Engineer: What surface does this minibinder cover? The target is the ribosomal protein S18 acetylase RimI-like enzyme from Formosa.

Target sequence: MIKQLDCKQLEESIKIHILFQLSYTVEAERIGCKDFPPLKRTIDDYNNSSSLFYGFFENNALAGIIEIQVSEELTDIHSLVVNPKYFRCGIAKQLVNHVLETHPSACTIVETALLNTPATHLYKSLGFMEEKQFNSAEGIQKIQFKRCNKA

Starting binder: SSSSSEREERMRLLRKLMKEREEDMDERVELLEEDGDEEDEEDFERFRETYEEVMEFLRGKMKAIEEEEEQQ

Computed backbone of the complex, before any changes:
């Protein structure tokens, strides 16, 4: 079950923080990054965010989150995290599909670490095409994917 | 006053959130003791570090409210 989370509620921001820490710690280890920027976000950063957050719930447990910013021209996927306990259950795919269905902007973009192979395979499988590769300010090699609607 | 009432309401929320985190930690400890292995111990340590960060955050919020009262 996918529900929008209200990050303005402190309880919700704490749950977002906990899941982001769990998921991004595993990602940081996978890509070999010691100073991984997503891990530096605080509870207050989530609480004051202008992003939309959607949570995937499995048996009343929050198993995944997608964070987006939206305009008519563009949906920007800022974060996509899954609780490591629920890996390989298709949660990430369902969250991305939910965003594509509920926010039909002209285009959708997402950036991820080039070394994050599960993420790059996911986006390709959903019709995203590589737009560019670049290095972040922190020296992480990244890839941007883009998917545009014909209509 | 509404300021004093607001501080009381914020304090009650913070205590509730701390209790919920403590209950979640207790459940995690029990699960580790029943079925844990070396991989579960590493996962638990990551969870414990996040738990301590959240508790420190909540205590900081409570201290800030107490300081507001002292400035009255």
């Amino acid at each position: 079950m996918i529900k929008q989370l209200d990050c303005k509620q402190l309880e919700e921001s704490i749950k977002i923080h906990i899941l982001f820490q769990l998921s991004y710690t595993v990602e940081a280890e996978r890509i070999g990054c010691k100073d991984f920027p997503p891990l530096k976000r605080t509870i207050d950063d989530y609480n004051n965010s202008s992003s939309l957050f959607y949570g995937f719930f499995e048996n009343n447990a929050l198993a995944g989150i997608i964070e987006i910013q939206v305009s008519e021209e563009l949906t920007d996927i800022h974060s996509l995290v899954v609780n490591p306990k629920y890996f390989r259950c298709g949660i990430a795919k369902q969250l991305v599909n939910h965003v594509l269905e509920t926010h039909p902007s002209a285009c959708t973009i997402v950036e991820t670490a080039l070394l994050n192979t599960p993420a790059t395979h996911l986006y390709k499988s959903l019709g995203f095409m590589e737009e560019k590769q670049f290095n972040s300010a922190e020296g992480i090699q990244k890839i941007q994917f883009k998917r545009c609607n014909k209509a | 006053s509404s300021s004093s009432s607001e501080r009381e309401e914020r304090m009650r929320l913070l205590r509730k959130l701390m209790k919920e985190r403590e209950e979640d930690m207790d459940e995690r400890v029990e699960l580790l003791e029943e079925d844990g292995d070396e991989e579960d111990e590493e996962d638990f340590e990551r969870f414990r570090e996040t738990y301590e960060e959240v508790m420190e955050f909540l205590r900081g919020k409570m201290k800030a409210i107490e300081e507001e009262e002292e400035q009255q």

Analyst: Its two helices cover a mostly helical face, where the target's nonpolar Leu10, Ile18 and Ile43 lie among the acidic Glu11, Glu29 and Asp44. All structures and binding outcomes here are computed predictions, with nothing measured experimentally.

Engineer: What happens with phenylalanine 57 to histidine, in the binder's second helix?

Analyst: Phe57 rests against the target's Leu10, Ile43 and Asp44. Predicted affinity holds steady, so the starting design remains the incumbent, our best so far. Histidine keeps only Ile43. Binder Val54 meets target Ile14, and binder Lys61 trades its salt bridge for contact with target Leu10, so gains may offset losses.

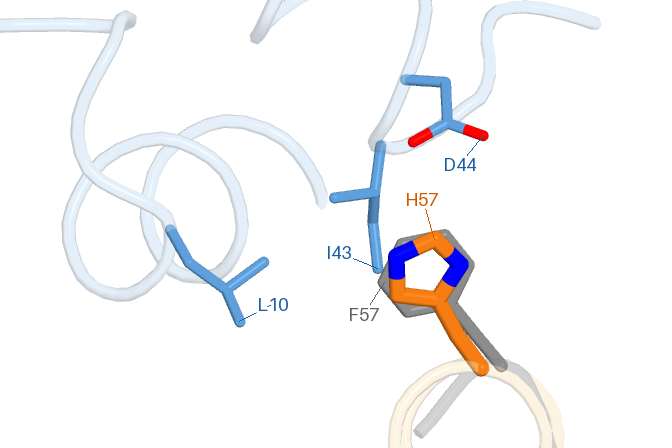
Phenylalanine 57 to histidine, with the old side chain gray, the new one orange, and target Leu10, Ile43 and Asp44 blue. The close-ups each come from a single predicted structure, whose polar contacts are dashed; a bond that most other predictions lack is treated as absent in the text.

Engineer: And arginine 46 to tyrosine, on the same helix?

Analyst: Arg46 lies against target Thr25 and forms a salt bridge with Glu29. Predicted affinity decreases sharply. The candidate has no reliable placement, so I can only infer that losing the charge pair matters.

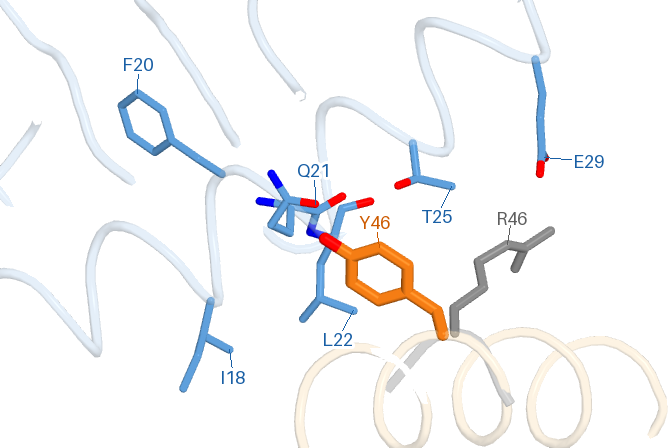
Arginine 46 to tyrosine, overlaid on the earlier pose near target Gln21, Leu22, Thr25 and Glu29.

Engineer: What about lysine 61 to tyrosine?

Analyst: Farther along that helix, Lys61 pairs with target Asp44. There is a large decrease in predicted affinity, and the binding geometry becomes uncertain. Positive charge may help here, although the His57 candidate loses the same bridge harmlessly, so the ring's bulk could also be responsible.

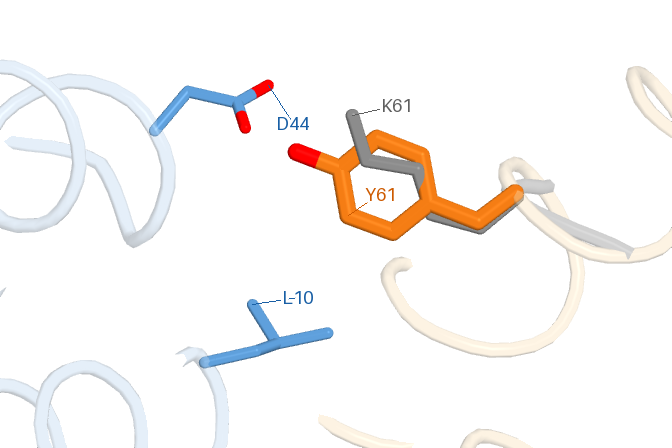
Lysine 61 to tyrosine, overlaid on the earlier pose beside target Leu10 and Asp44.

Engineer: How does leucine 58 to isoleucine fare?

Analyst: Leu58, also in the second helix, only grazes target Ile14. Predicted affinity decreases. There is no dependable pose to explain why, but branching next to the backbone may suit this helix less well.

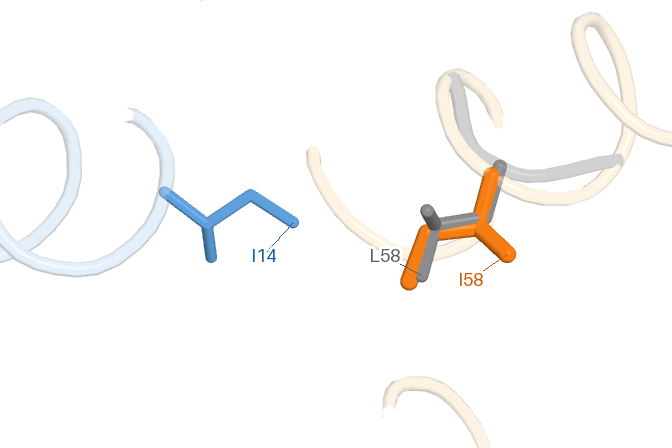
Leucine 58 to isoleucine, beside target Ile14.

Engineer: In the first helix, what does arginine 21 to isoleucine do?

Analyst: Arg21 leans on target Ile18. The swap decreases predicted affinity and leaves the binder's placement unclear. Arginine's long carbon stem can pack against nonpolar groups, and isoleucine may lack the reach.

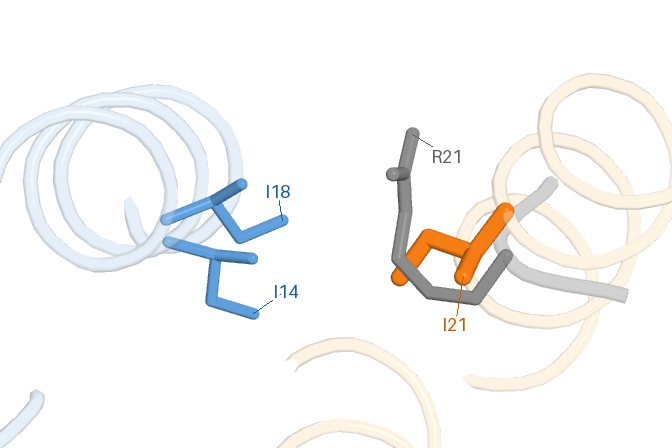
Arginine 21 to isoleucine, near target Ile14 and Ile18.

Engineer: And aspartate 43 to tyrosine?

Analyst: The binder's Asp43, in the second helix, has no lasting contact with the target. Predicted affinity increases greatly, and this candidate becomes the incumbent. Tyr43 packs against target Leu22 and the loop residues Pro84 and Lys85, and hydrogen bonds to Asn83. Binder Phe47 and Val54 also gain contacts with target Ile18 and Ile14, respectively. The ring probably anchors an unused patch and helps seat the helix.

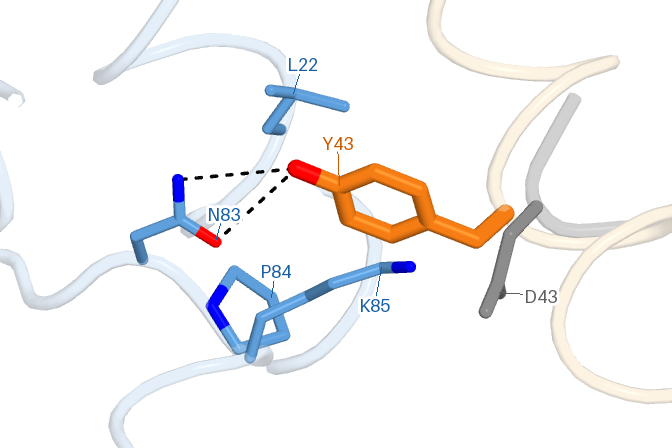
Aspartate 43 to tyrosine, with target Leu22, Asn83, Pro84 and Lys85.

Engineer: With Tyr43 carried forward, what about leucine 14 to tyrosine?

Analyst: Leu14, in the binder's first helix, just brushes target Leu10. Predicted affinity is essentially unchanged, and leucine stays. Tyrosine lies more fully against Leu10, but that extra contact apparently adds little.

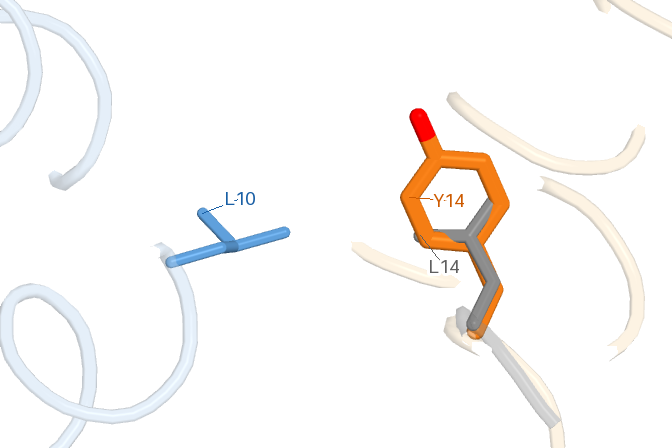
Leucine 14 to tyrosine, beside target Leu10.

Engineer: What comes of tyrosine 43 to phenylalanine?

Analyst: Tyr43 touches target Leu22, Pro84 and Lys85 and hydrogen bonds to Asn83. Predicted affinity decreases, so tyrosine is retained. Phenylalanine keeps only Leu22 and Pro84, while binder Phe47 loses target Ile18. The hydroxyl seems to help position this stretch of the incumbent.

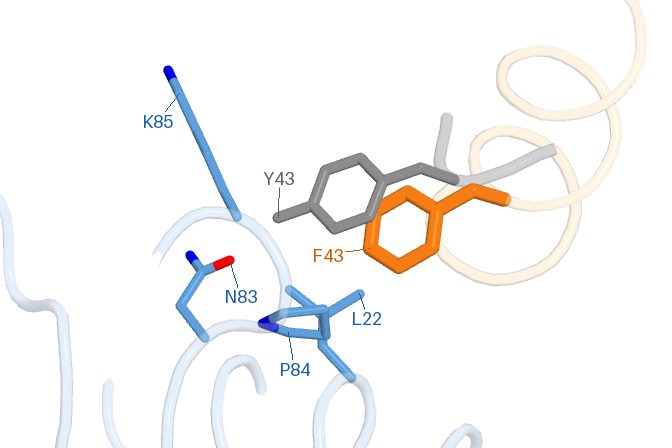
Tyrosine 43 to phenylalanine, with target Leu22, Asn83, Pro84 and Lys85.

Engineer: How about arginine 21 to alanine?

Analyst: Arg21 still rests on target Ile18. The result is a decrease in predicted affinity. Alanine makes no steady contact, and binder Tyr51 takes over from Phe47 against Ile18. Together with the isoleucine swap, this suggests that length matters here, though both swaps also remove a charge.

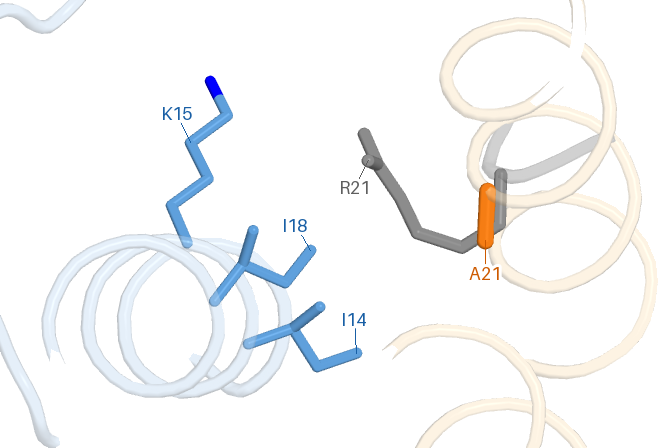
Arginine 21 to alanine, near target Ile14, Lys15 and Ile18.

Engineer: What does arginine 46 to tyrosine do on this incumbent?

Analyst: Arg46 has the same target partners as before, Thr25 and Glu29. Predicted affinity decreases, and arginine stays. This time the pose is interpretable: tyrosine touches both partners and hydrogen bonds to Glu29. A neutral hydrogen bond is probably a poor substitute for positive charge beside that acid.

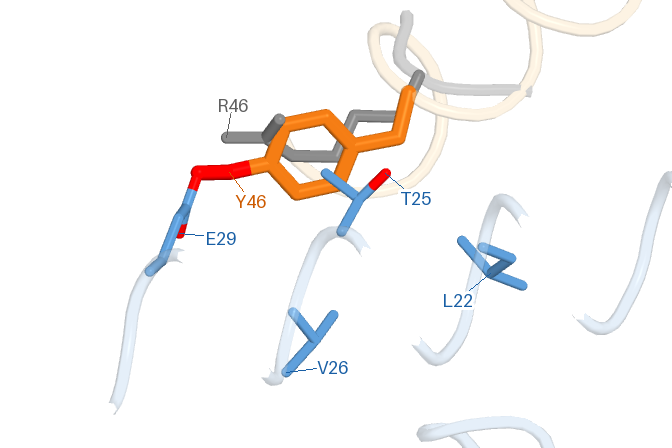
Arginine 46 to tyrosine, with target Leu22, Thr25, Val26 and Glu29.

Engineer: And threonine 50 to isoleucine?

Analyst: Thr50, midway along the second helix, sits against target Ile18 and Gln21. Predicted affinity increases, making this the incumbent. Ile50 keeps both contacts and adds target Leu22, although binder Arg46 comes off target Thr25. Replacing a hydroxyl with a larger hydrocarbon group likely suits the nonpolar surface of Ile18 and Leu22.

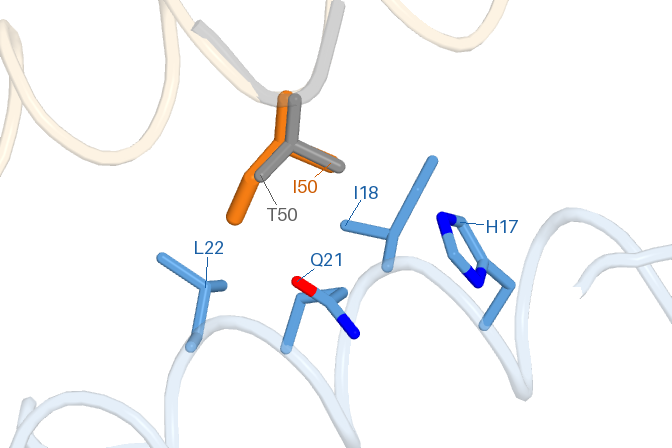
Threonine 50 to isoleucine, with target His17, Ile18, Gln21 and Leu22.

Engineer: With Tyr43 and Ile50 in place, what about leucine 14 to arginine?

Analyst: The binder's Leu14 makes only glancing contact with target Leu10. Predicted affinity decreases steeply, and no trustworthy pose emerges. Since tyrosine is tolerated here, charge beside a nonpolar patch is a likelier cause than size alone.

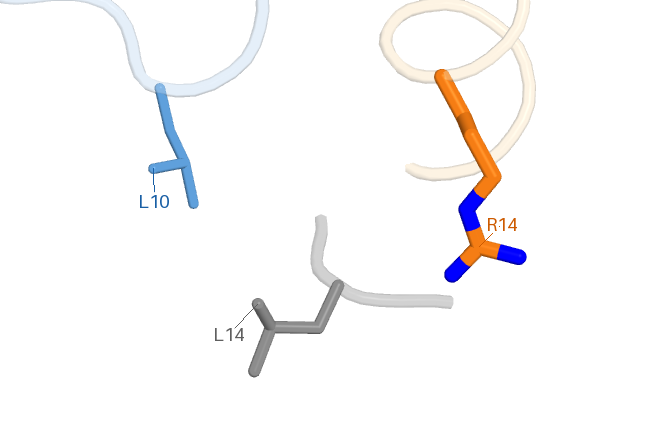
Leucine 14 to arginine, overlaid on the earlier pose beside target Leu10.

Engineer: How does lysine 16 to arginine fare?

Analyst: Lys16, in the first helix, bridges to target Glu11 in the starting design but hardly reaches it in the incumbent. Predicted affinity stays level, so the swap is dropped. Arginine does form that salt bridge, but competition from water may leave it worth little.

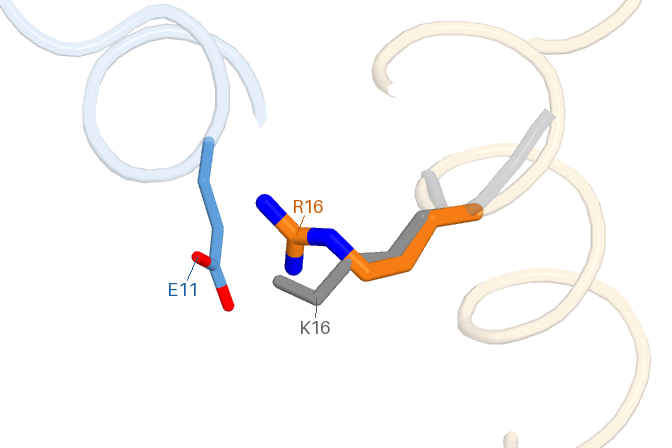
Lysine 16 to arginine, beside target Glu11.

Engineer: And phenylalanine 57 to tyrosine?

Analyst: Phe57 still covers target Leu10, Ile43 and Asp44. Predicted affinity is about the same, and phenylalanine stays. Tyrosine preserves the packing and adds a hydrogen bond to Asp44, which may only repay the cost of displacing water from those groups.

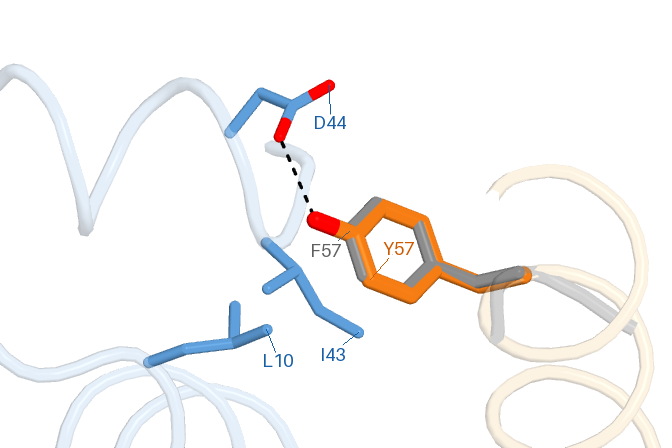
Phenylalanine 57 to tyrosine, with target Leu10, Ile43 and Asp44.

Engineer: What happens with aspartate 26 to leucine?

Analyst: Asp26, in the first helix, has no regular partner on the target. Predicted affinity shows no real change, and the incumbent stands. Leucine finds no partner either. Binder Val54 loses target Ile18, while binder Arg46 exchanges its Glu29 bridge for hydrogen bonds to target Gln21 and Thr25 and packing against Thr25. No direct contact explains those shifts.

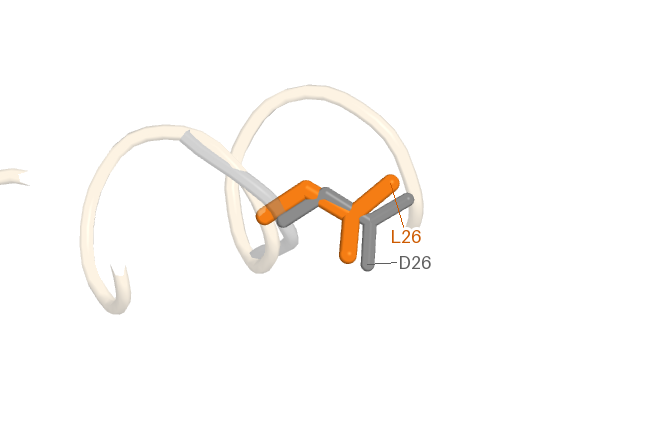
Aspartate 26 to leucine, with no target residue near enough to draw.

Engineer: What about phenylalanine 44 to tyrosine?

Analyst: The binder's Phe44 is in the second helix but does not steadily engage the target. The swap leaves predicted affinity where it is and is not kept. Tyrosine is similarly unengaged, and binder Arg46 makes the same exchange, suggesting that it has two comparable arrangements.

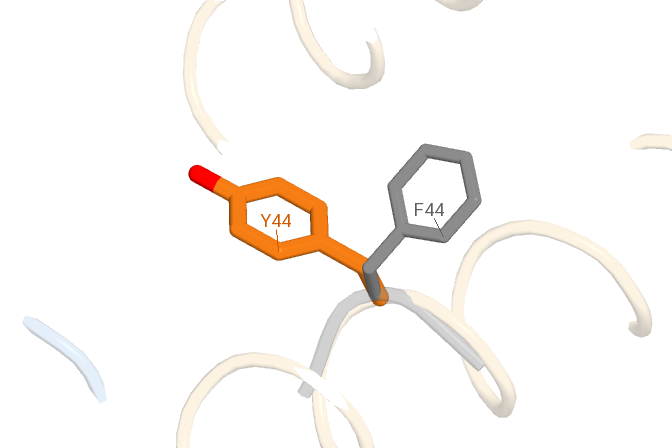
Phenylalanine 44 to tyrosine, with no target residue within drawing range.

Engineer: What does tyrosine 43 to phenylalanine do on this incumbent?

Analyst: Tyr43 still meets target Leu22, Asn83, Pro84 and Lys85. Predicted affinity is roughly unchanged, so tyrosine stays. Phenylalanine again keeps just Leu22 and Pro84. Binder Asp40 loses a salt bridge to target Lys85, binder Phe47 leaves target Ile18, and binder Arg46 switches partners as before. The same swap lowers predicted affinity when the binder has Thr50, so the packing of Ile50 may make the hydroxyl less necessary.

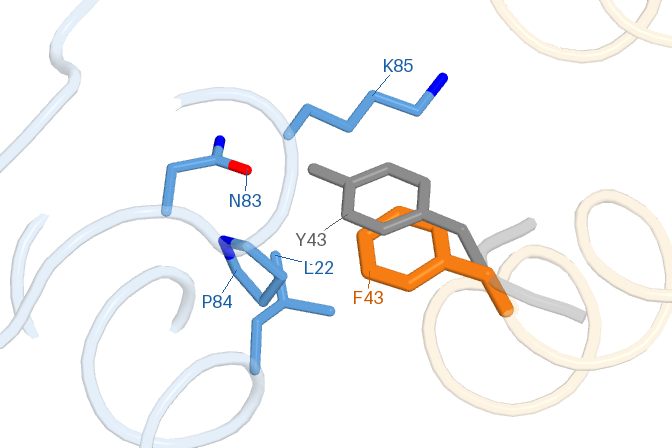
Tyrosine 43 to phenylalanine, beside target Leu22, Asn83, Pro84 and Lys85.

Engineer: And isoleucine 65 to threonine?

Analyst: Ile65, toward the end of the second helix, makes no persistent target contact. Predicted affinity holds, as does the incumbent. Threonine also stays clear of the target, and binder Arg46 shows the familiar switch, which probably reflects its own flexibility more than this swap.

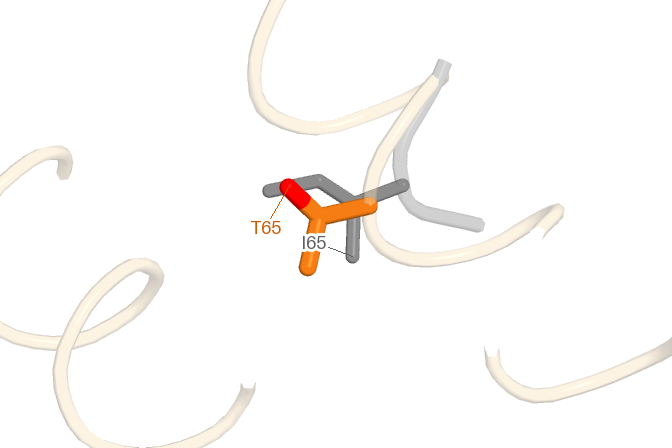
Isoleucine 65 to threonine, with no target residue close enough to show.

Engineer: Which design comes out best overall?

Analyst: The one carrying aspartate 43 to tyrosine and threonine 50 to isoleucine. Its predicted affinity is far above the starting design's, and its interface is modelled with confidence.

Final binder: SSSSSEREERMRLLRKLMKEREEDMDERVELLEEDGDEEDEEYFERFREIYEEVMEFLRGKMKAIEEEEEQQ

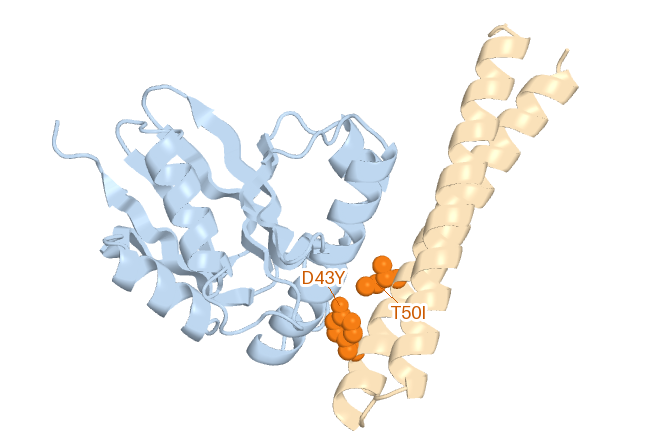
The whole final complex, with the target pale blue, the binder pale orange, and the changed side chains, Tyr43 and Ile50, as orange spheres.

Engineer: So what does this target want from a binder?

Analyst: The predictions favor an aromatic ring at binder position 43, against target Leu22 and Pro84, and a nonpolar side chain such as isoleucine at 50, across target Ile18 and Leu22. Tyrosine is the safer ring, since phenylalanine matches it only with Ile50 present. Binder Phe47, Val54 and Phe57 continue the nonpolar stripe, with histidine or tyrosine also tolerated at 57. Around it, the predictions favor long, positive side chains: binder Arg46 near target Glu29, Lys61 near target Asp44, and Arg21 reaching target Ile18.

They disfavor tyrosine at binder positions 46 and 61, shorter side chains at 21, arginine at 14 and isoleucine at 58, so even lightly touching positions deserve care. Extra polar contacts from 16 or 57, and swaps away from the interface, bring no predicted gain.